# Side-chain changes in a minibinder against a bacterial ATP-dependent zinc protease

A proline set directly after a tryptophan on an exposed strand marked the binding site on the target, a bacterial ATP-dependent zinc protease (possibly a single domain of it). All structures and outcomes were computed, so statements about binding describe the predicted quality of the interface and were not tested experimentally.

Target sequence: MQATNLPLIGWRETLSLPDLGIPQIKVKIDTGAATSSIHAYDVQIFERAGKEIVRFEIHPIQHSKAEAKQVEIELLEHRLVRSSTGHATDRPVICTMAEIGGFRWPIELTLASRDSMGFRMLLGRQALRDHFWVDSAGSFLLSHPPKIRRKKKKKKRPRHPDGGSS

Starting binder sequence: MSEAAKEIFKEIKELAKDVISASSSSKNAAEALAWYAKYFENNPIKIARLLKVVYKDLGKDTSKLDEIEEQIKKLQ

Co-folded model of the target and the binder:
Amino acid sequence: MQATNLPLIGWRETLSLPDLGIPQIKVKIDTGAATSSIHAYDVQIFERAGKEIVRFEIHPIQHSKAEAKQVEIELLEHRLVRSSTGHATDRPVICTMAEIGGFRWPIELTLASRDSMGFRMLLGRQALRDHFWVDSAGSFLLSHPPKIRRKKKKKKRPRHPDGGSS
Amino acid sequence: MSEAAKEIFKEIKELAKDVISASSSSKNAAEALAWYAKYFENNPIKIARLLKVVYKDLGKDTSKLDEIEEQIKKLQ
């Protein structure tokens, strides 16, 4: 038995990003990625008082702008990422606090231009190391499933049974 | 590594130790900082910015880390 047993984290969880004002976001646990990433919209980088600032919007609810959050935070670095077609794209990186299951720690987080297979966020090896063991069969082991609010829809009328007589 | 860069890195390590010693509530943060310092391969500006995030979370003053960041910029 280890003196410090690491908690199990599932292949997907929800976590909070308190410095970004995001109380819950669904995340894929991705041991194939070195660095964590999050899908960000309208990314702008500018200088303020001698520091590089990145401004962006995060949409924590899948397929929705509900609870969208505008964020300004100090840029950690620029990272050039080469695509399969050979084009290099700039990807901003930030440092921010993450919290799941009572664990609160800083992570490096890259700003991606699109979702990763239905996930706004991936949690990579840098964020996982020395904090969690990964259970590839588990879900939401340290968290609760995403809040799923019922969509407001017009009421559907039931179909009438066919009348079979002349 | 330059003599000035070695002194900055030593100062960063001391500030990281302050996090470890300051609060049980920061235990996971201190462990993550130690990991990031090792993984970042002597990139002091990244370590300093990560420490600022932790210091802000703990409600600690970040002015020393801002000074360190300016010192790093002057060496580049």

The 76-residue helical binder met the target mainly through its second and third helices. Ala32, Tyr36, Leu50 and Val54 of the binder surrounded that proline, the target's Pro106. Each variant was built on the best design so far and compared with it.

Variant 1. Histidine was placed at the binder's Asn28, which had rested on the target's Phe103, and proline at Asp66, which had formed a salt bridge with the target's Lys51. The pair was predicted to hurt binding severely. No reliable complex was obtained, and the starting design was retained. Proline cannot donate a backbone hydrogen bond and may have disrupted the fourth helix, although the histidine could also have contributed.

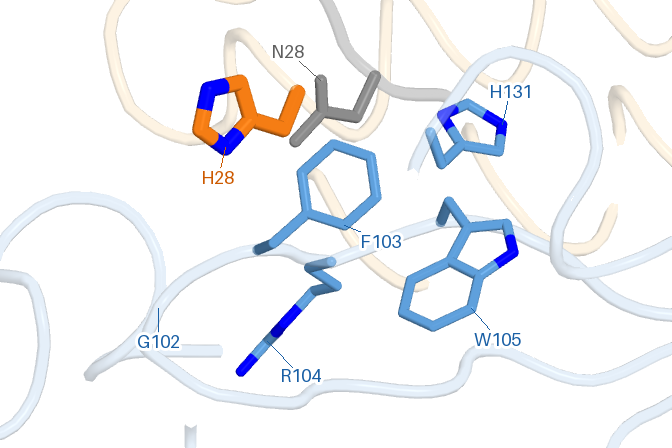
Histidine in place of Asn28 near target Phe103 and His131, with the old side chain gray, the new one orange and target residues blue. The close-ups each come from a single predicted structure, whose polar contacts are dashed; only those that persist from model to model count as bonds in the text.

Variant 2. The binder received tyrosine in place of Phe40, which had only grazed the target's Glu108, and glutamine in place of Glu69, which had lain near the like-charged target Glu74. Predicted recognition of the target was far better, and both changes were carried forward. Tyr40 packed against Glu108 and hydrogen-bonded to it and to target Gln126, while Gln69 hydrogen-bonded to Glu74. The added hydroxyl and the relief of charge repulsion may both have helped, outweighing a lost salt bridge between binder Lys46 and Glu108.

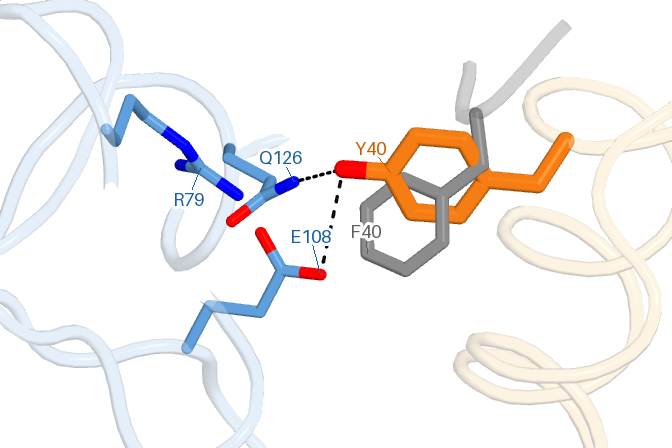
Tyrosine in place of Phe40, with target Arg79, Glu108 and Gln126.

Variant 3. Glutamine replaced both Ala29, which had lightly touched the target strand from Arg104 to Pro106, and Ala32, which had packed on target Trp105 and Pro106. Modelled binding was impaired, and the changes were dropped. Gln32 kept that packing and added a hydrogen bond to target His131, while Gln29 only brushed Met97 and Arg104. These contacts did not explain the decline.

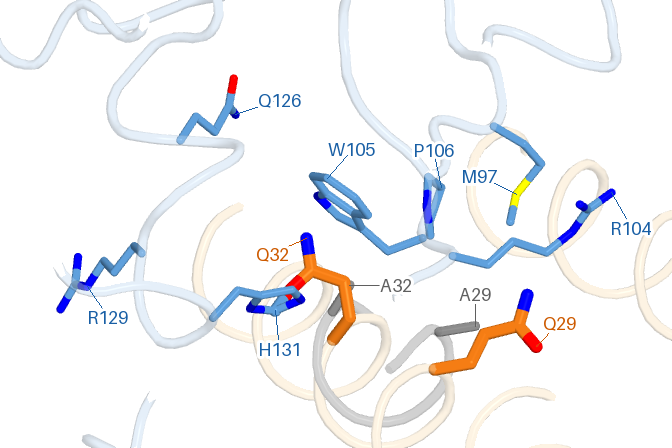
Glutamines in place of Ala29 and Ala32, with target Met97, Arg104, Trp105, Pro106 and His131.

Variant 4. Aspartate was introduced at Asn28, beside the target's Phe103, and lysine at Arg49. The arginine had packed on target Glu74 and Leu76, formed a salt bridge with Glu74 and hydrogen-bonded to the backbone of Glu74 and Leu75. The binder was predicted to bind about as before, and the best design so far was unchanged. Asp28 still rested on Phe103. Lys49 lost the salt bridge but kept the packing and bonded to the backbone of Leu75 and Leu76, suggesting that either long, basic side chain could serve.

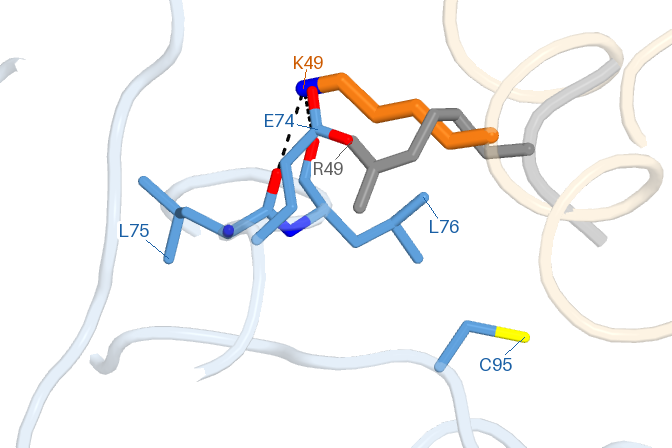
Lysine in place of Arg49, with target Glu74, Leu75, Leu76 and Cys95.

Variant 5. Proline replaced Ser26, a loop residue without stable target contact, and serine replaced Ala32, which lay against the target's Trp105 and Pro106. Contact with the target was expected to weaken, and neither change was kept. Pro26 stayed clear of the target, while Ser32 lost the alanine's packing and merely skimmed target His131. A hydroxyl may have suited this nonpolar patch poorly, though an effect of the proline on the loop could not be excluded.

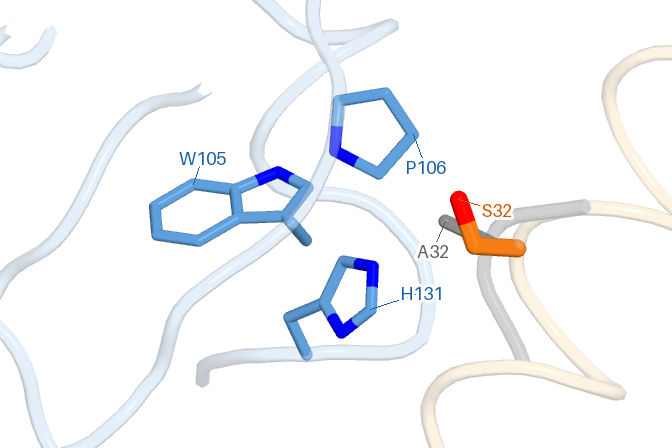
Serine in place of Ala32, with target Trp105, Pro106 and His131.

Variant 6. Lysine in place of Arg49, the residue bound along target Glu74 to Leu76, was now paired with leucine in place of Ile12, a first-helix residue with no lasting target contact. This combination was predicted to help binding and became the best design so far. Lys49 behaved as in variant 4, and Leu12 remained away from the target. Packing on target Pro106 was gained by binder Leu50 and lost by Tyr36. Leu12 may have subtly adjusted the helical bundle, but neither change was tested alone.

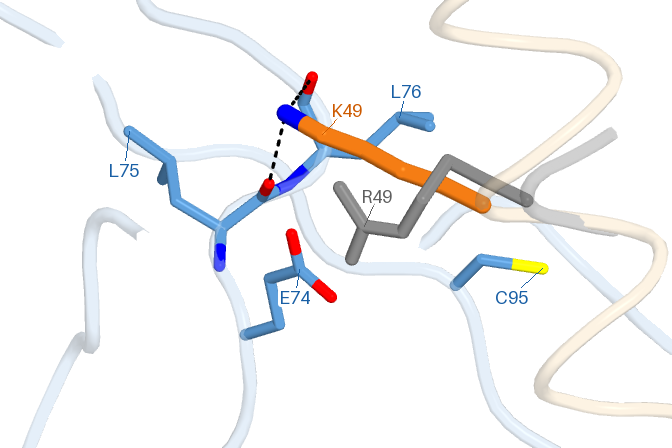
Lysine in place of Arg49, beside target Glu74, Leu75 and Leu76.

Variant 7. Phenylalanine took the place of Ala32, which faced the target's Trp105 and Pro106, and proline that of Asp66, the salt-bridge partner of target Lys51. Computed recognition was far poorer, and the variant was discarded. As in variant 1, no dependable binding arrangement emerged. The shared proline was a plausible cause, but a large ring at position 32 may also have crowded the target strand.

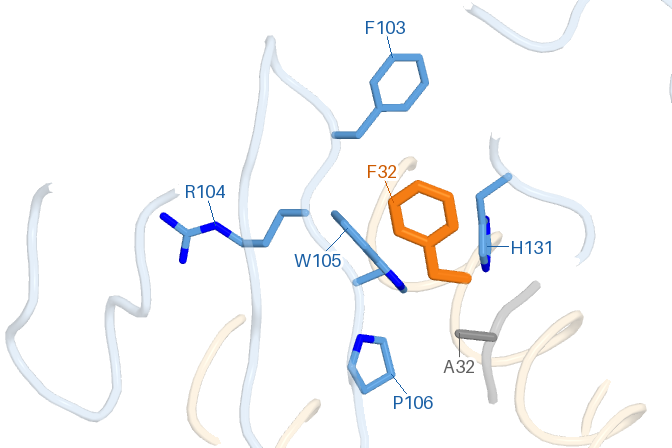
Phenylalanine in place of Ala32, with target Phe103 to Pro106 and His131.

Variant 8. Threonine replaced Glu31, which had brushed the target's His131, and glutamine replaced Asp57. The aspartate had packed on target Met97 and Arg104 and formed a salt bridge with Arg104, while lying near the like-charged Asp19. Predicted binding was impaired, so both changes were rejected. Thr31 packed on His131, and Gln57 retained the aspartate's packing. Giving up the salt bridge with no new contact at position 57 may have cost more than the reduced repulsion returned.

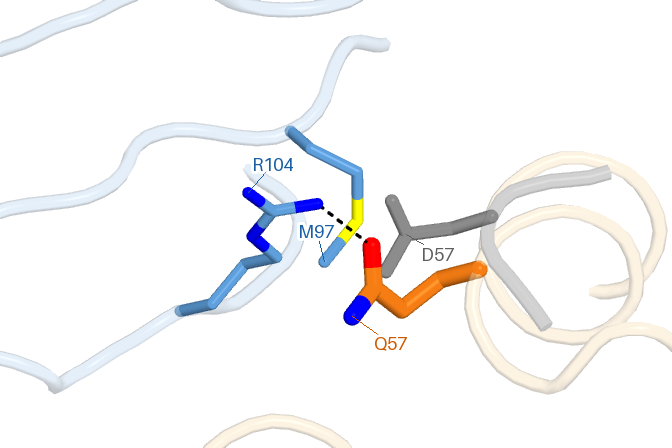
Glutamine in place of Asp57, with target Met97 and Arg104.

Variant 9. Histidine was substituted for Tyr36, which had packed on the target's Glu108, and tryptophan for Tyr39, which had just reached target Gln126. The binder was predicted to bind more loosely, and the variant was set aside. Trp39 packed on Gln126 and binder Lys46 regained its salt bridge with Glu108, but His36 made no persistent contact. The smaller ring probably lacked the reach of tyrosine.

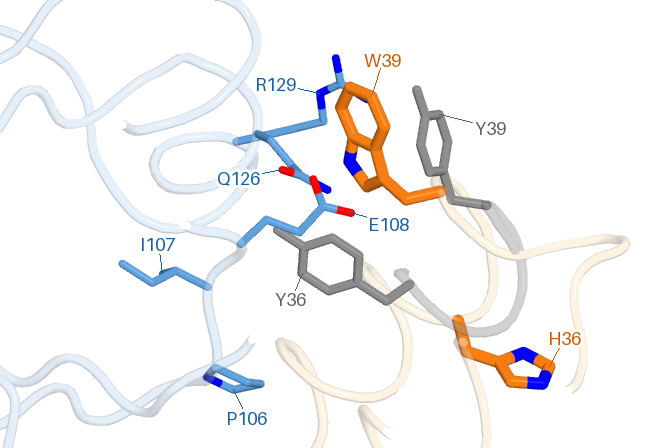
Histidine in place of Tyr36 and tryptophan in place of Tyr39, with target Pro106, Glu108 and Gln126.

Variant 10. The binder received glutamine in place of Glu31, at the edge of the target's His131, and tryptophan in place of Lys49, which had packed on target Glu74 and Leu76 and bonded to the backbone of Leu75 and Leu76. Contact was expected to weaken sharply, and neither change was adopted. Gln31 had no stable contact. Trp49 packed on both leucines without bonding to their backbone, and binder Gln69 lost its hydrogen bond to Glu74. Nonpolar bulk was apparently a poor substitute for a flexible, positively charged donor.

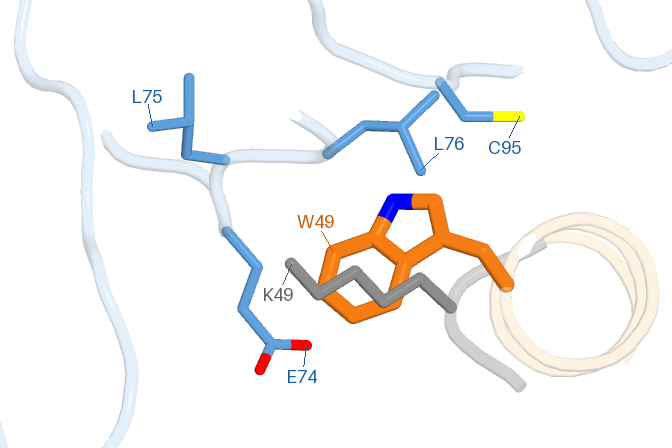
Tryptophan in place of Lys49, with target Glu74, Leu75, Leu76 and Cys95.

Variant 11. Glycine replaced Ala32, next to the target's Trp105 and Pro106, and asparagine replaced Lys49, along target Glu74 to Leu76. These changes were predicted to hurt binding greatly and were dropped. Gly32 lost the alanine's packing, Asn49 kept only its packing on Leu76, and binder Lys46 no longer packed on Leu76 or Glu77. Asparagine was probably too short to reach the target backbone, and glycine may also have loosened the second helix.

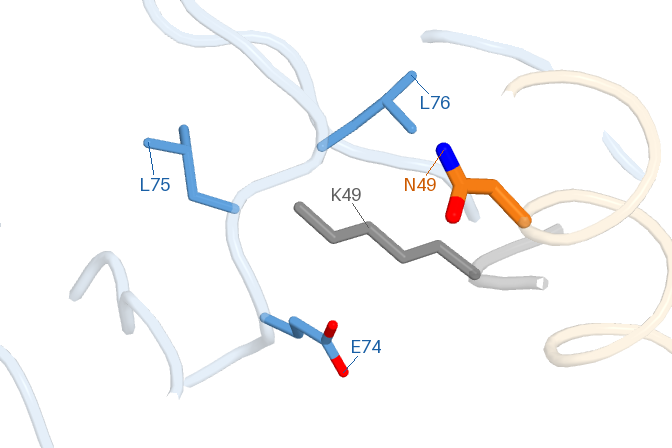
Asparagine in place of Lys49, with target Glu74, Leu75 and Leu76.

Variant 12. Phenylalanine in place of Ala32, against the target's Trp105 and Pro106, was combined with asparagine in place of Asp57, which had contacted target Met97 and paired with Arg104. Modelled recognition was much poorer, and the best design so far stood. Phe32 made only glancing contact with Pro106, and Asn57 kept Met97 but lost Arg104. Since the larger residue at position 32 packed less well, space there was probably limited, although either change could have driven the loss.

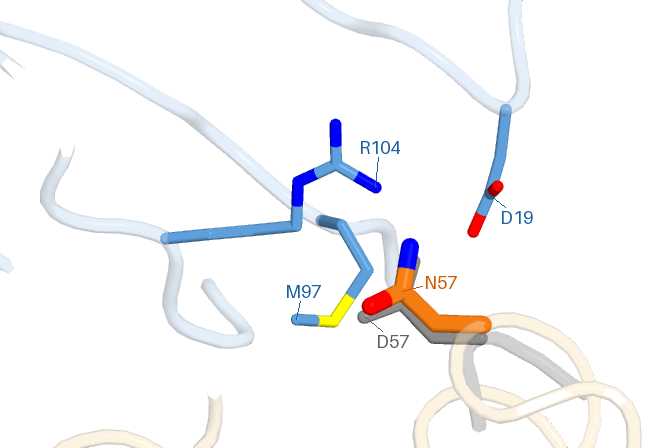
Asparagine in place of Asp57, with target Asp19, Met97 and Arg104.

Variant 13. Isoleucine replaced Val54, which had packed on the target's Pro106, and asparagine replaced Gln69, the hydrogen-bond partner of target Glu74. Computed binding was impaired, and the variant was not kept. Ile54 still packed on Pro106, but Asn69 scarcely reached Glu74, and binder Leu50 lost its packing on target Cys95. The shorter amide, a slight displacement by the bulkier isoleucine, or both may have been responsible.

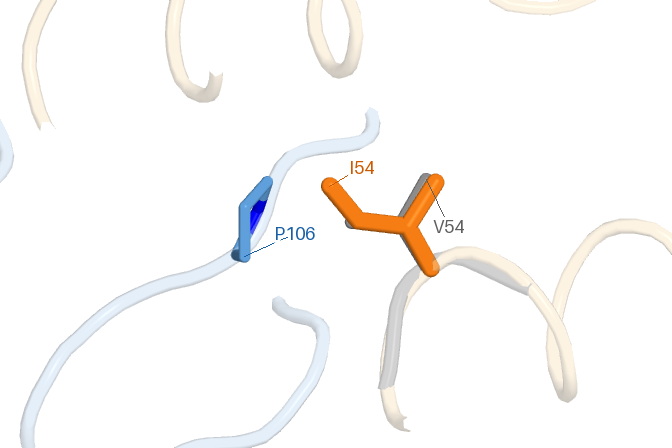
Isoleucine in place of Val54, with target Pro106.

Variant 14. Isoleucine was placed at Ala29, whose backbone had hydrogen-bonded to that of the target's Arg104. Tyrosine was placed at Asp57, which had packed on target Met97 and formed a salt bridge with Arg104, close to Asp19. The binder was predicted to bind more tightly, and both changes were carried forward. Ile29 packed on Met97 and Arg104, while Tyr57 spread across target Pro18, Met97, Glu99 and Arg104 and hydrogen-bonded to Glu99. Unlike the amides tried at position 57, tyrosine exchanged the salt bridge for a broader surface, which may have helped alongside Ile29.

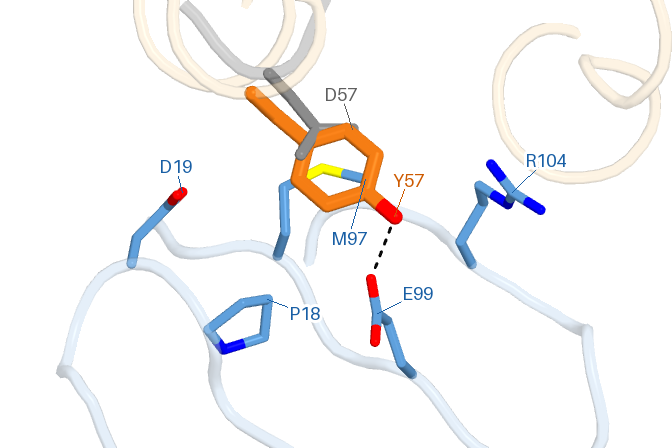
Tyrosine in place of Asp57, with target Pro18, Asp19, Met97, Glu99 and Arg104.

Variant 15. Glutamine replaced Tyr36, which in this design packed on the target's Pro106, Glu108 and Gln126 and hydrogen-bonded to Gln126 and the Glu108 backbone. Aspartate replaced Lys49, which bound along target Glu74 to Leu76. Contact was expected to weaken drastically, and the changes were rejected. The complex could not be modelled with confidence. Removing a central aromatic ring and placing a negative charge beside Glu74 were both plausible causes.

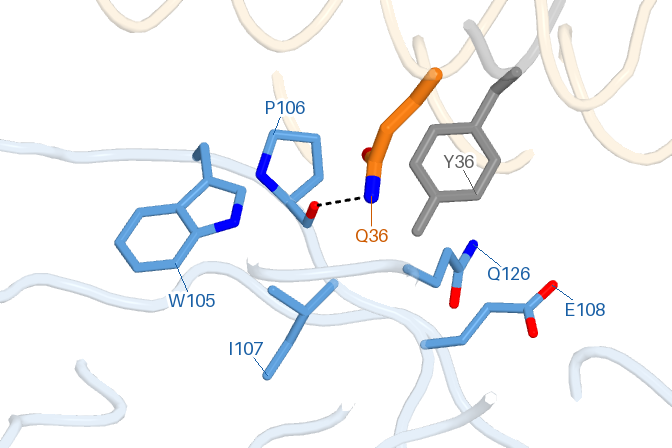
Glutamine in place of Tyr36, with target Trp105 to Glu108 and Gln126.

The best design overall was variant 14, which differed from the start by Leu12, Ile29, Tyr40, Lys49, Tyr57 and Gln69. Its interface was modelled with confidence, and its predicted binding was far better than that of the starting design.

Final binder sequence: MSEAAKEIFKELKELAKDVISASSSSKNIAEALAWYAKYYENNPIKIAKLLKVVYKYLGKDTSKLDEIQEQIKKLQ

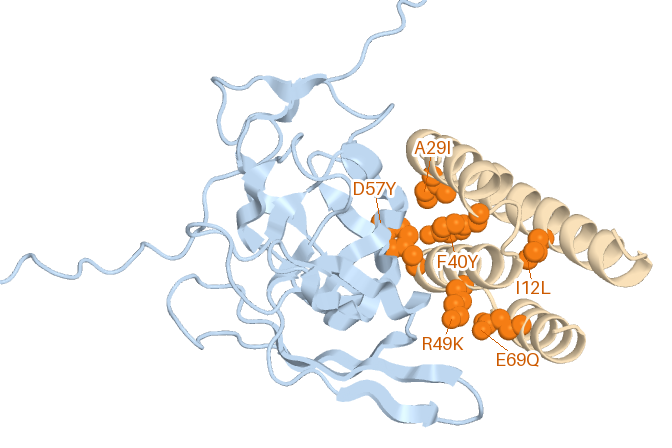
The whole final complex, with the target pale blue, the binder pale orange and the side chains that differ from the start as orange spheres.

Because changes were always made in pairs, preferences at single positions remained inferences. The predictions favored a close nonpolar fit around the target's Trp105, Pro106 and Cys95 to Met97, supplied by binder Ala32, Leu50, Val53 and Val54 and extended by Ile29. Around this core they favored tyrosines, able both to pack and to hydrogen-bond: at binder positions 36 and 40 against target Glu108 and Gln126, and at 57 against target Met97, Glu99 and Arg104. The target's Glu74 to Glu77 stretch was best met by lysine or arginine at 49 and a neutral glutamine at 69, with binder Lys46 and Lys52 providing salt bridges.

The predictions disfavored variants with anything larger, smaller or more polar than alanine at 32, a shorter side chain at 36, or a simple amide at 57. They argued most strongly against a short, acidic or aromatic residue at 49 and against proline at 66 in the fourth helix.